# An antibody Fv against a DUF6970 domain

The binder covers a loop-rich surface of a DUF6970 domain-containing protein from Dokdonella sp., bordered by a helix and short strands. The binding effects described here, and the structures behind them, are plausible predictions rather than measurements.

Target: MKPAMTLATLFAAILAGPSACATNRPMQAEWVAQMIARFEAEPVANPPRRILRYRYRDQFVYYVPPSCCDQPSTLYDAKGKVLCAPDGGLTGRGDGRCTDFREKRSNESLVWSDVRKR

Starting design: VH: QVQLVQSGAEVKKPGSSVKVSCKASGYTFFFYFLHWVRQAPGQGLEWMGWINQFFGAVQYNEKFKGRVTITADKSTSTAYMELSSLRSEDTAVYYCAREYKRSLYWGQGTTVTVSS VL: DIQMTQSPSSLSASVGDRVTITCKASQNIYNRLAWYQQKPGKAPKSLISSTSNLQSGVPSRFSGSGSGTDFTLTISSLQPEDFATYFCQQAYFPPLTFGQGTKVEIK

The predicted pose of the binder on its target:
Amino acid sequence: MKPAMTLATLFAAILAGPSACATNRPMQAEWVAQMIARFEAEPVANPPRRILRYRYRDQFVYYVPPSCCDQPSTLYDAKGKVLCAPDGGLTGRGDGRCTDFREKRSNESLVWSDVRKR
Amino acid sequence: QVQLVQSGAEVKKPGSSVKVSCKASGYTFFFYFLHWVRQAPGQGLEWMGWINQFFGAVQYNEKFKGRVTITADKSTSTAYMELSSLRSEDTAVYYCAREYKRSLYWGQGTTVTVSS
Amino acid sequence: DIQMTQSPSSLSASVGDRVTITCKASQNIYNRLAWYQQKPGKAPKSLISSTSNLQSGVPSRFSGSGSGTDFTLTISSLQPEDFATYFCQQAYFPPLTFGQGTKVEIK
């Protein structure tokens, strides 16, 4: 599946930046691009949504922080399958399956953050 | 205002499957985990699992390993729980519940009776 | 799995009585404990979260206390509508587990 279709419609005015072409996001899994598009279709959250990537348990993982205090976070493997909720939610500690995530993660990088103003 | 409305009672034979629905209204469906909990006659409450409806992320109680499937349809604000390979011990009231204020707020329950 | 043990399993009380129900966790759950009320044929109703946080619309005669492994639900002056079964639930680590319930009956 190629992101090329987004490029055609995504000549979108430079006003919003080059989001139409998704510049400098080669190698992004399609499921990550779909998640970003979903967030961008929603009103800007407070705090703004973001997606981070880490190395954890010998693989790359994607971390989506909760947008609000009682909501859970989600940690995904590289194929977009949920590994755990490392924090947030009813427990405040996510689902308890990744309690060492904060201590054992490394190689943090920002995949995307919502830069729209409210 | 906030409502979780579940599908009606079901009578099932051992070995079959049941799929219970839970329609949410009055809040933003995918902002809060939705849980499934059951209660057998004369027994306590037993947590079956939860779903993060935004991406369909689930976690199950391993007691039900391989028999429970929790799903959601965001377009209809409806969650589903399917329990397969039913046994007489699965006779229970099945509840969906949403997270709110670090607690659970419950649907009305769905009675599932498994008998031969 | 974290086991939740309630006591007593049942009790008889009169309107106006002070009622105390205890809940013990098999391991430290910090303050991650909720209380629910259930009447026959009805779904559980949320009373208290995080040990002591009273939920909206719940009368102030209900209170919760404790920490770690030992928790208490107190009804300061029992009313006719309070005759029900009460459940504690740990909200710390999956599978989320409930106490076996305490039935509060009219004396």

Numbering is sequential along each chain, not an antibody scheme. Binder residues are labelled heavy or light, and all others belong to the target.

At the start, heavy F31 and heavy F33 rest on Q71 and P72, while heavy F54 and heavy F55 meet F39 and Y76. Heavy CDR-H3 reaches D70 and L90, and the light chain lies along the loop from L90 to G96.

## Around D70 and the L90 loop

The first mutant is heavy R102->V + light R32->Q. Heavy R102 forms a salt bridge with D70, and light R32 packs against T91 and hydrogen-bonds to its backbone. Compared with the starting design, the mutant is predicted to bind worse. No reliable pose emerges. Valine cannot make the salt bridge, a likely cost, but the two changes cannot be separated.

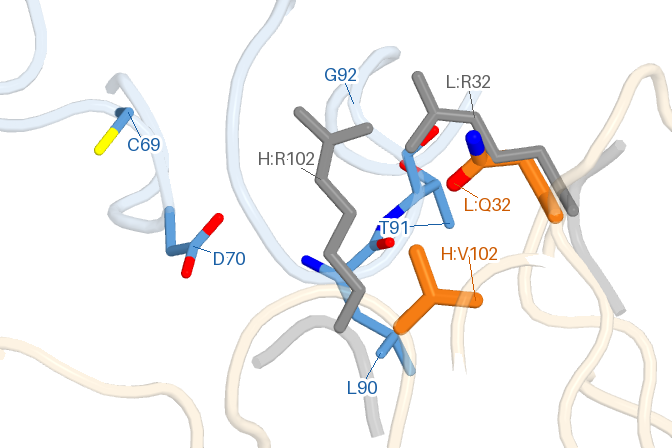
Heavy R102->V + light R32->Q near D70 and T91, with old side chains gray, new ones orange and target residues blue. In every panel, a dashed line is a polar contact in that particular model; the discussion ignores those that don't recur across predictions.

Heavy K101->R + light P94->L replaces residues that only graze D70 and D95, respectively. Following these changes, the binder is expected to hold the target about as tightly as before. Its pose is uncertain, though such marginal contacts may leave little to lose. The starting design stays in place.

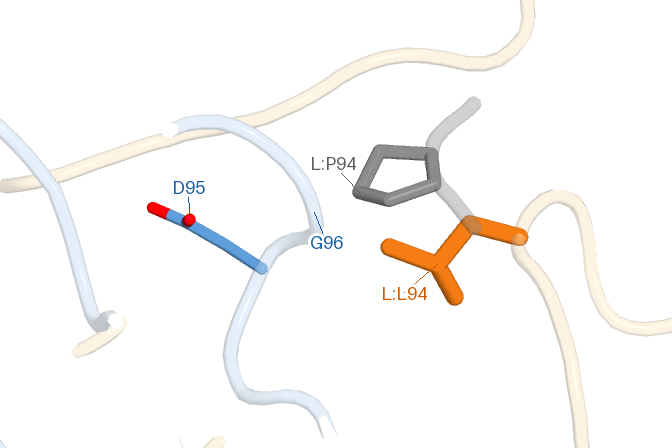
Light P94->L beside D95 and G96.

## The helix edge and P72

Heavy F54->Y adds a hydroxyl to a ring that lies against F39. This mutant binds better in the prediction and becomes the best design so far. Heavy Y54 now rests on V82, heavy F55 trades Y76 for C84, and heavy A57 reaches R97. The hydroxyl may favor a different seating, although it shows no hydrogen bond that would explain the gain.

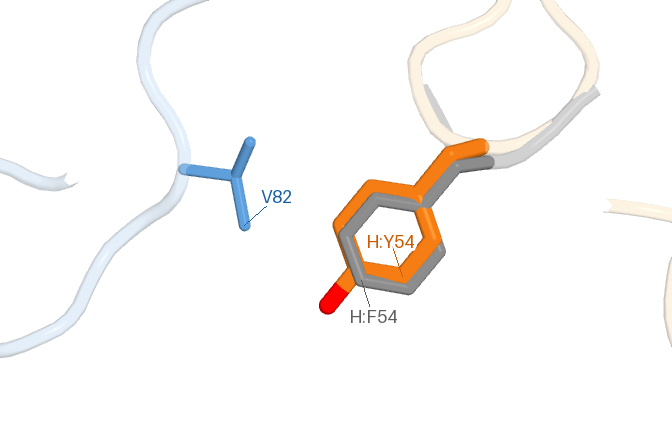
Heavy F54->Y with V82.

Next is heavy F33->V + light A91->T. The heavy-chain ring spans P72, G94 and D95, and the light-chain alanine touches L90. Against the best design so far, the mutant is predicted to bind far tighter, and both changes are kept. Heavy V33 retains only P72, and light T91 stays on L90. The pose shifts: heavy Y54 leaves V82 to pack against R38 and form a backbone hydrogen bond with it, and heavy F31 gains a backbone hydrogen bond with Q71. Removing a bulky ring may let the binder settle differently, but neither change is tested alone.

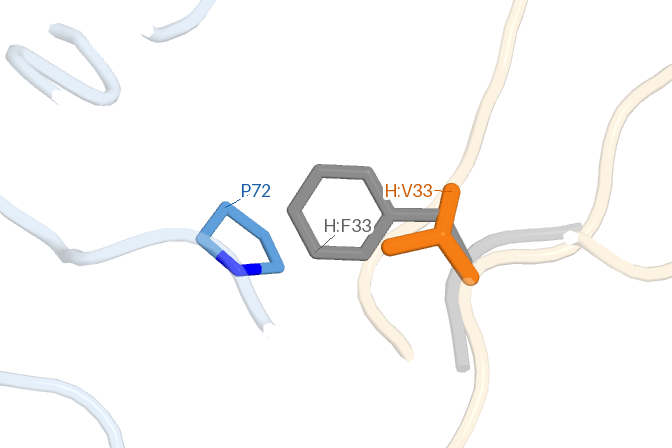
Heavy F33->V with P72.

Heavy N52->D puts a negative charge on a side chain that just brushes P72 and T74. Carrying it, the binder is greatly impaired in predicted binding. No dependable pose is found. Aspartate is nearly the same size as asparagine, so the cost may come from sheltering a charge from water or losing the amide's hydrogen-bond donor.

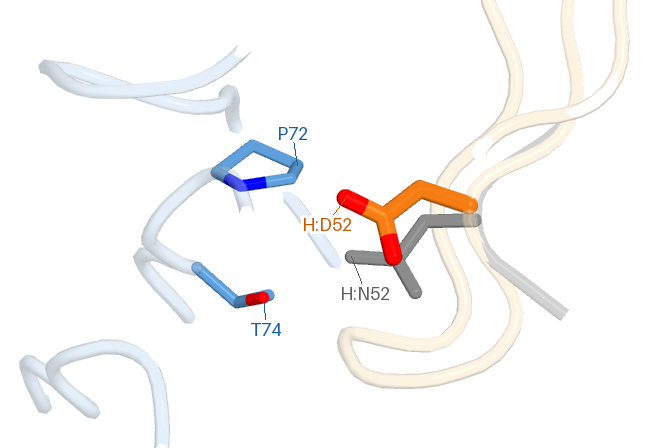
Heavy N52->D beside P72 and T74.

Heavy Y54->F + heavy F55->I alters two neighboring rings. Heavy Y54 lies against R38, F39 and E42, with a hydrogen bond to E42 and its backbone bond to R38. Heavy F55 covers F39, V64 and T74. Compared with the best design so far, computed binding is far worse, and the pose is unresolved. Phenylalanine lacks the hydroxyl for E42, and isoleucine offers less flat surface. Either loss could matter.

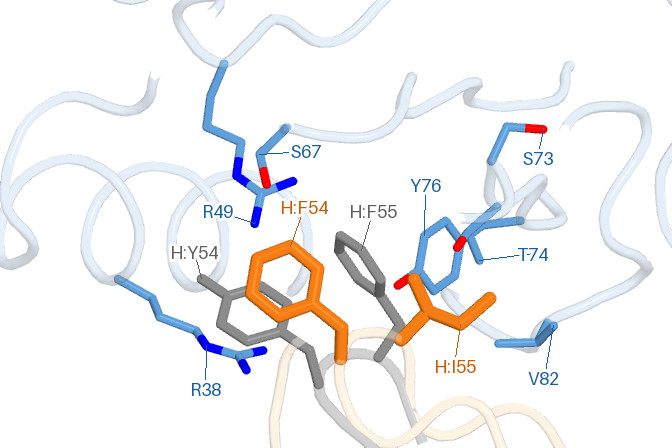
Heavy Y54->F + heavy F55->I among R38, T74, Y76 and V82.

## L90, D95 and their neighbors

Heavy E99->D shortens a side chain that packs against L90 and hydrogen-bonds to its backbone. Following this change, the binder is expected to bind far less tightly. Heavy D99 keeps both contacts, but its carboxylate sits close to the like-charged D70. Heavy V58 and heavy Q59 also lose their contacts with R97. Repulsion and altered seating are plausible causes.

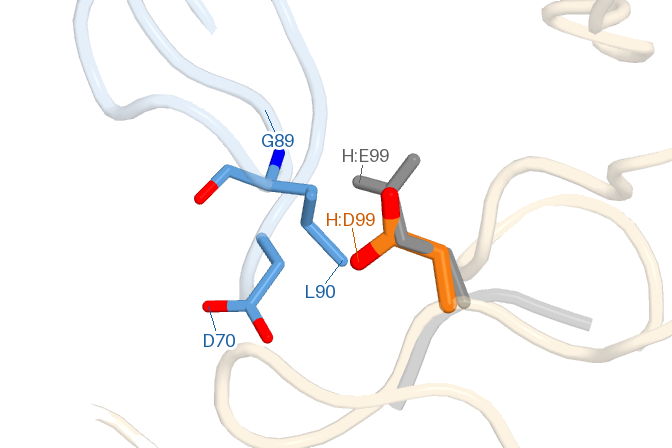
Heavy E99->D near D70, G89 and L90.

Light P94->I replaces a proline that now rests on D95. The modelled mutant binds worse. Isoleucine still touches D95, but light F93 loses G96, and heavy K74 comes near the like-charged R38. Proline may help shape CDR-L3 in this pose, although the earlier pair containing leucine here was predicted to be neutral.

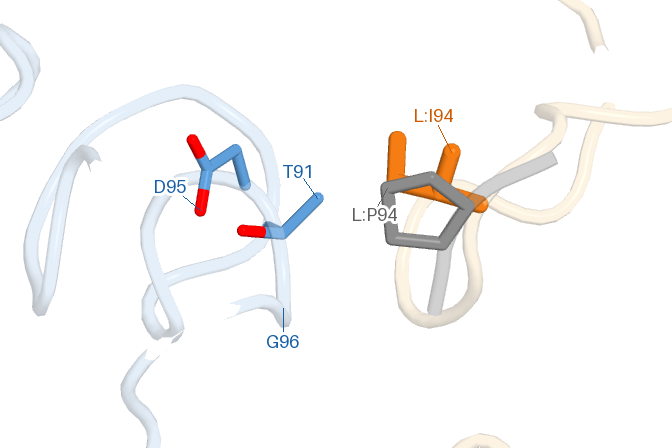
Light P94->I near T91, D95 and G96.

Heavy F55->T + light P94->T exchanges the ring over F39, V64 and T74, and the proline on D95, for threonines. Set against the best design so far, the mutant is predicted to bind far more weakly. Heavy T55 reaches only T74, light T94 merely skims T91, and heavy Y54 loses R38. Threonine is probably too small to cover the hydrophobic patch, though the proline change may contribute.

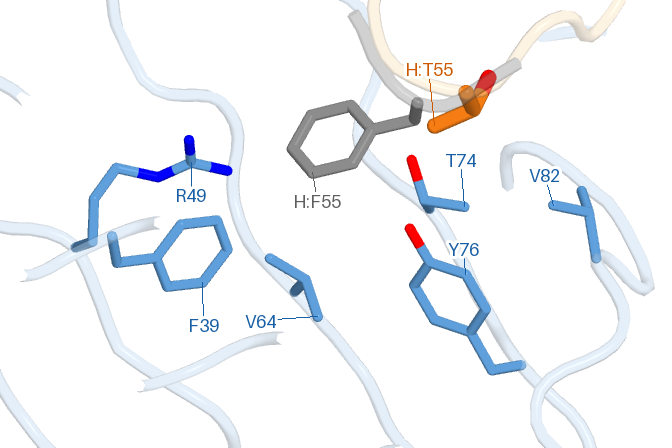
Heavy F55->T facing F39, V64 and T74.

Heavy V33->L + heavy R102->N enlarges the residue on P72 and replaces the salt-bridge partner of D70. With these changes, computed binding is severely impaired. No trustworthy pose is available. Asparagine cannot supply the positive charge, and leucine may crowd P72, but their shares are unknown.

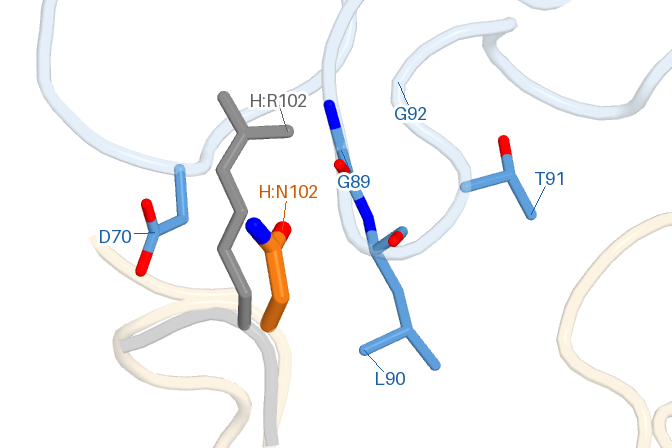
Heavy R102->N near D70, L90 and T91.

In heavy Q59->H + light R32->N, the glutamine packs against D95 and R97 and hydrogen-bonds to the D95 backbone, while the arginine bonds to the T91 backbone. Against the best design so far, predicted binding is far worse. Heavy H59 preserves the glutamine's contacts, but light N32 scarcely reaches T91. The heavy R102 salt bridge and the heavy V58 backbone bond to R97 also disappear. Asparagine's short reach is a likely factor, without clearing histidine of a role.

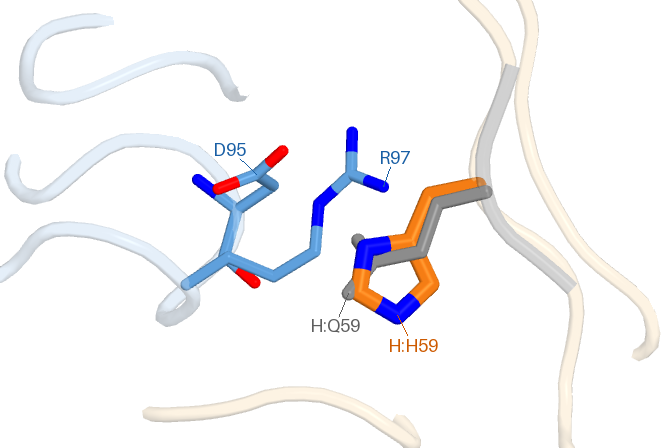
Heavy Q59->H beside D95 and R97.

Heavy E99->V + light Y92->A replaces the glutamate bonded to the L90 backbone and a ring lying on R93. Following these changes, the binder is expected to bind less tightly. Heavy V99 still packs against L90 but cannot make the hydrogen bond, and light A92 gives up R93 and only grazes T91. The drop is smaller than with aspartate at heavy 99, perhaps because valine brings no charge toward D70.

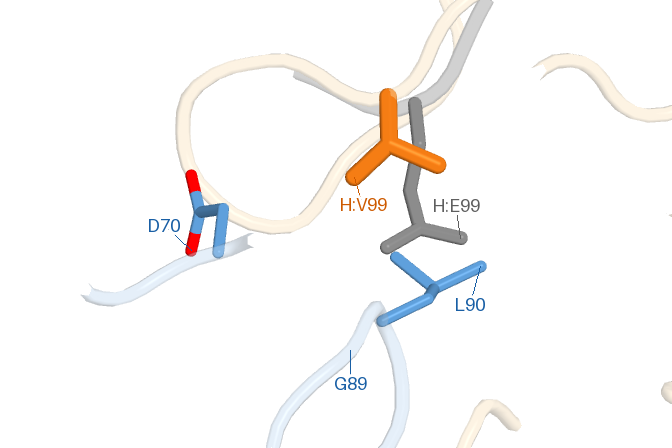
Heavy E99->V near D70, G89 and L90.

## E42 and the F39 patch

Heavy F31->R + light R32->K changes two residues that make hydrogen bonds, the first through its backbone to Q71 and the second to the backbone of T91. This mutant is predicted to bind better and becomes the best design so far. Heavy R31 forms a salt bridge with E42, despite lying near the positive R49, and light K32 keeps the T91 bond. The new charge pair is a plausible source of the gain, though lysine's part is not isolated.

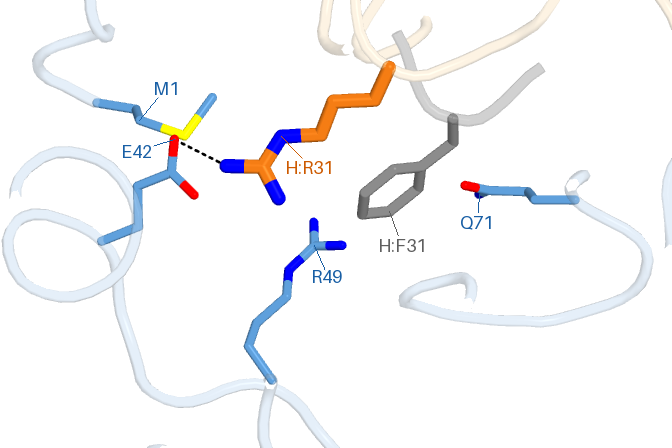
Heavy F31->R among E42, R49 and Q71.

Heavy F55->T + light F93->I removes two rings. Heavy F55 covers F39, V64 and T74 and now has a backbone hydrogen bond with Y76, while light F93 lies on G96. Versus the best design so far, the modelled mutant binds more weakly. Light I93 keeps G96, but heavy T55 again holds only T74. The heavy R31 salt bridge and the heavy Y54 backbone bond to R38 are lost, suggesting that the ring at heavy 55 helps seat its neighbors on the helix.

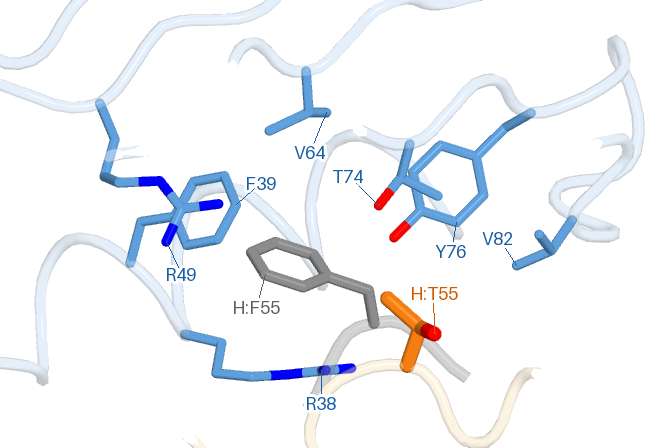
Heavy F55->T near R38, F39, V64, T74 and Y76.

Heavy F55->T + heavy E99->D replaces that same ring together with the glutamate on L90. Carrying both changes, the binder is greatly impaired in predicted binding. Heavy D99 retains its L90 contacts, heavy T55 touches only T74, and the same bonds to E42 and R38 vanish. No close approach to D70 appears this time, so repulsion may not be the whole story for aspartate.

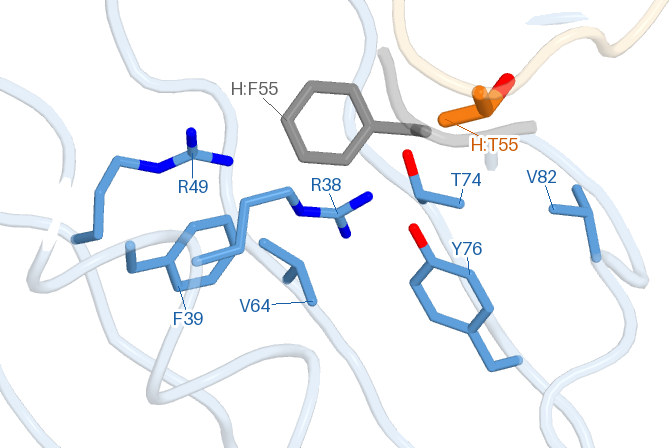
Heavy F55->T facing R38, F39, V64 and T74.

## What this surface favors

The best design overall carries heavy F31->R + heavy F33->V + heavy F54->Y + light R32->K + light A91->T. It is predicted to bind far better than the start, with a confidently modelled interface.

Final design: VH: QVQLVQSGAEVKKPGSSVKVSCKASGYTFFRYVLHWVRQAPGQGLEWMGWINQYFGAVQYNEKFKGRVTITADKSTSTAYMELSSLRSEDTAVYYCAREYKRSLYWGQGTTVTVSS VL: DIQMTQSPSSLSASVGDRVTITCKASQNIYNKLAWYQQKPGKAPKSLISSTSNLQSGVPSRFSGSGSGTDFTLTISSLQPEDFATYFCQQTYFPPLTFGQGTKVEIK

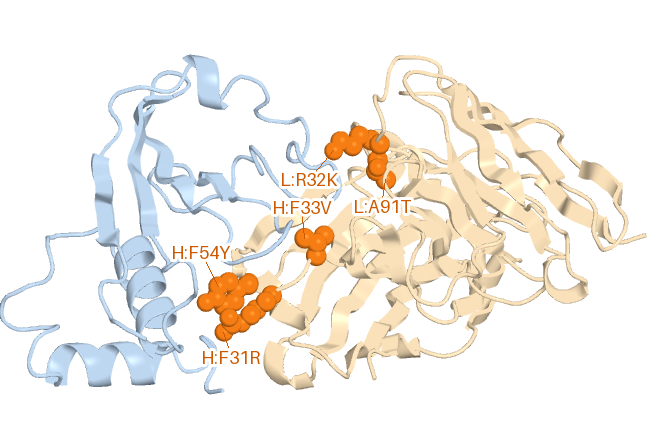
The final complex, with the target pale blue, the binder pale orange and side chains that differ from the start as orange spheres.

On the helix side, the predictions favor tyrosine at heavy 54, which packs against R38 and F39 and hydrogen-bonds to E42, and a large hydrophobic ring at heavy 55 over F39, V64 and T74. Arginine at heavy 31 pairs with E42. Small valine at heavy 33 suits P72, at least alongside threonine at light 91 on L90.

Along the loops, they favor arginine at heavy 102 for D70, glutamate at heavy 99 for L90, and a long hydrogen-bond donor such as lysine or arginine at light 32 for the T91 backbone. Heavy Q59, light Y92, light F93 and light P94 complete the contacts from R93 to R97.

The clearest changes to avoid, each predicted to hurt on its own, are aspartate at heavy 52 or heavy 99 and isoleucine at light 94. The predictions also disfavor shrinking heavy 55, neutralizing heavy 102 and placing a neutral amide at light 32, though that evidence comes only from paired changes.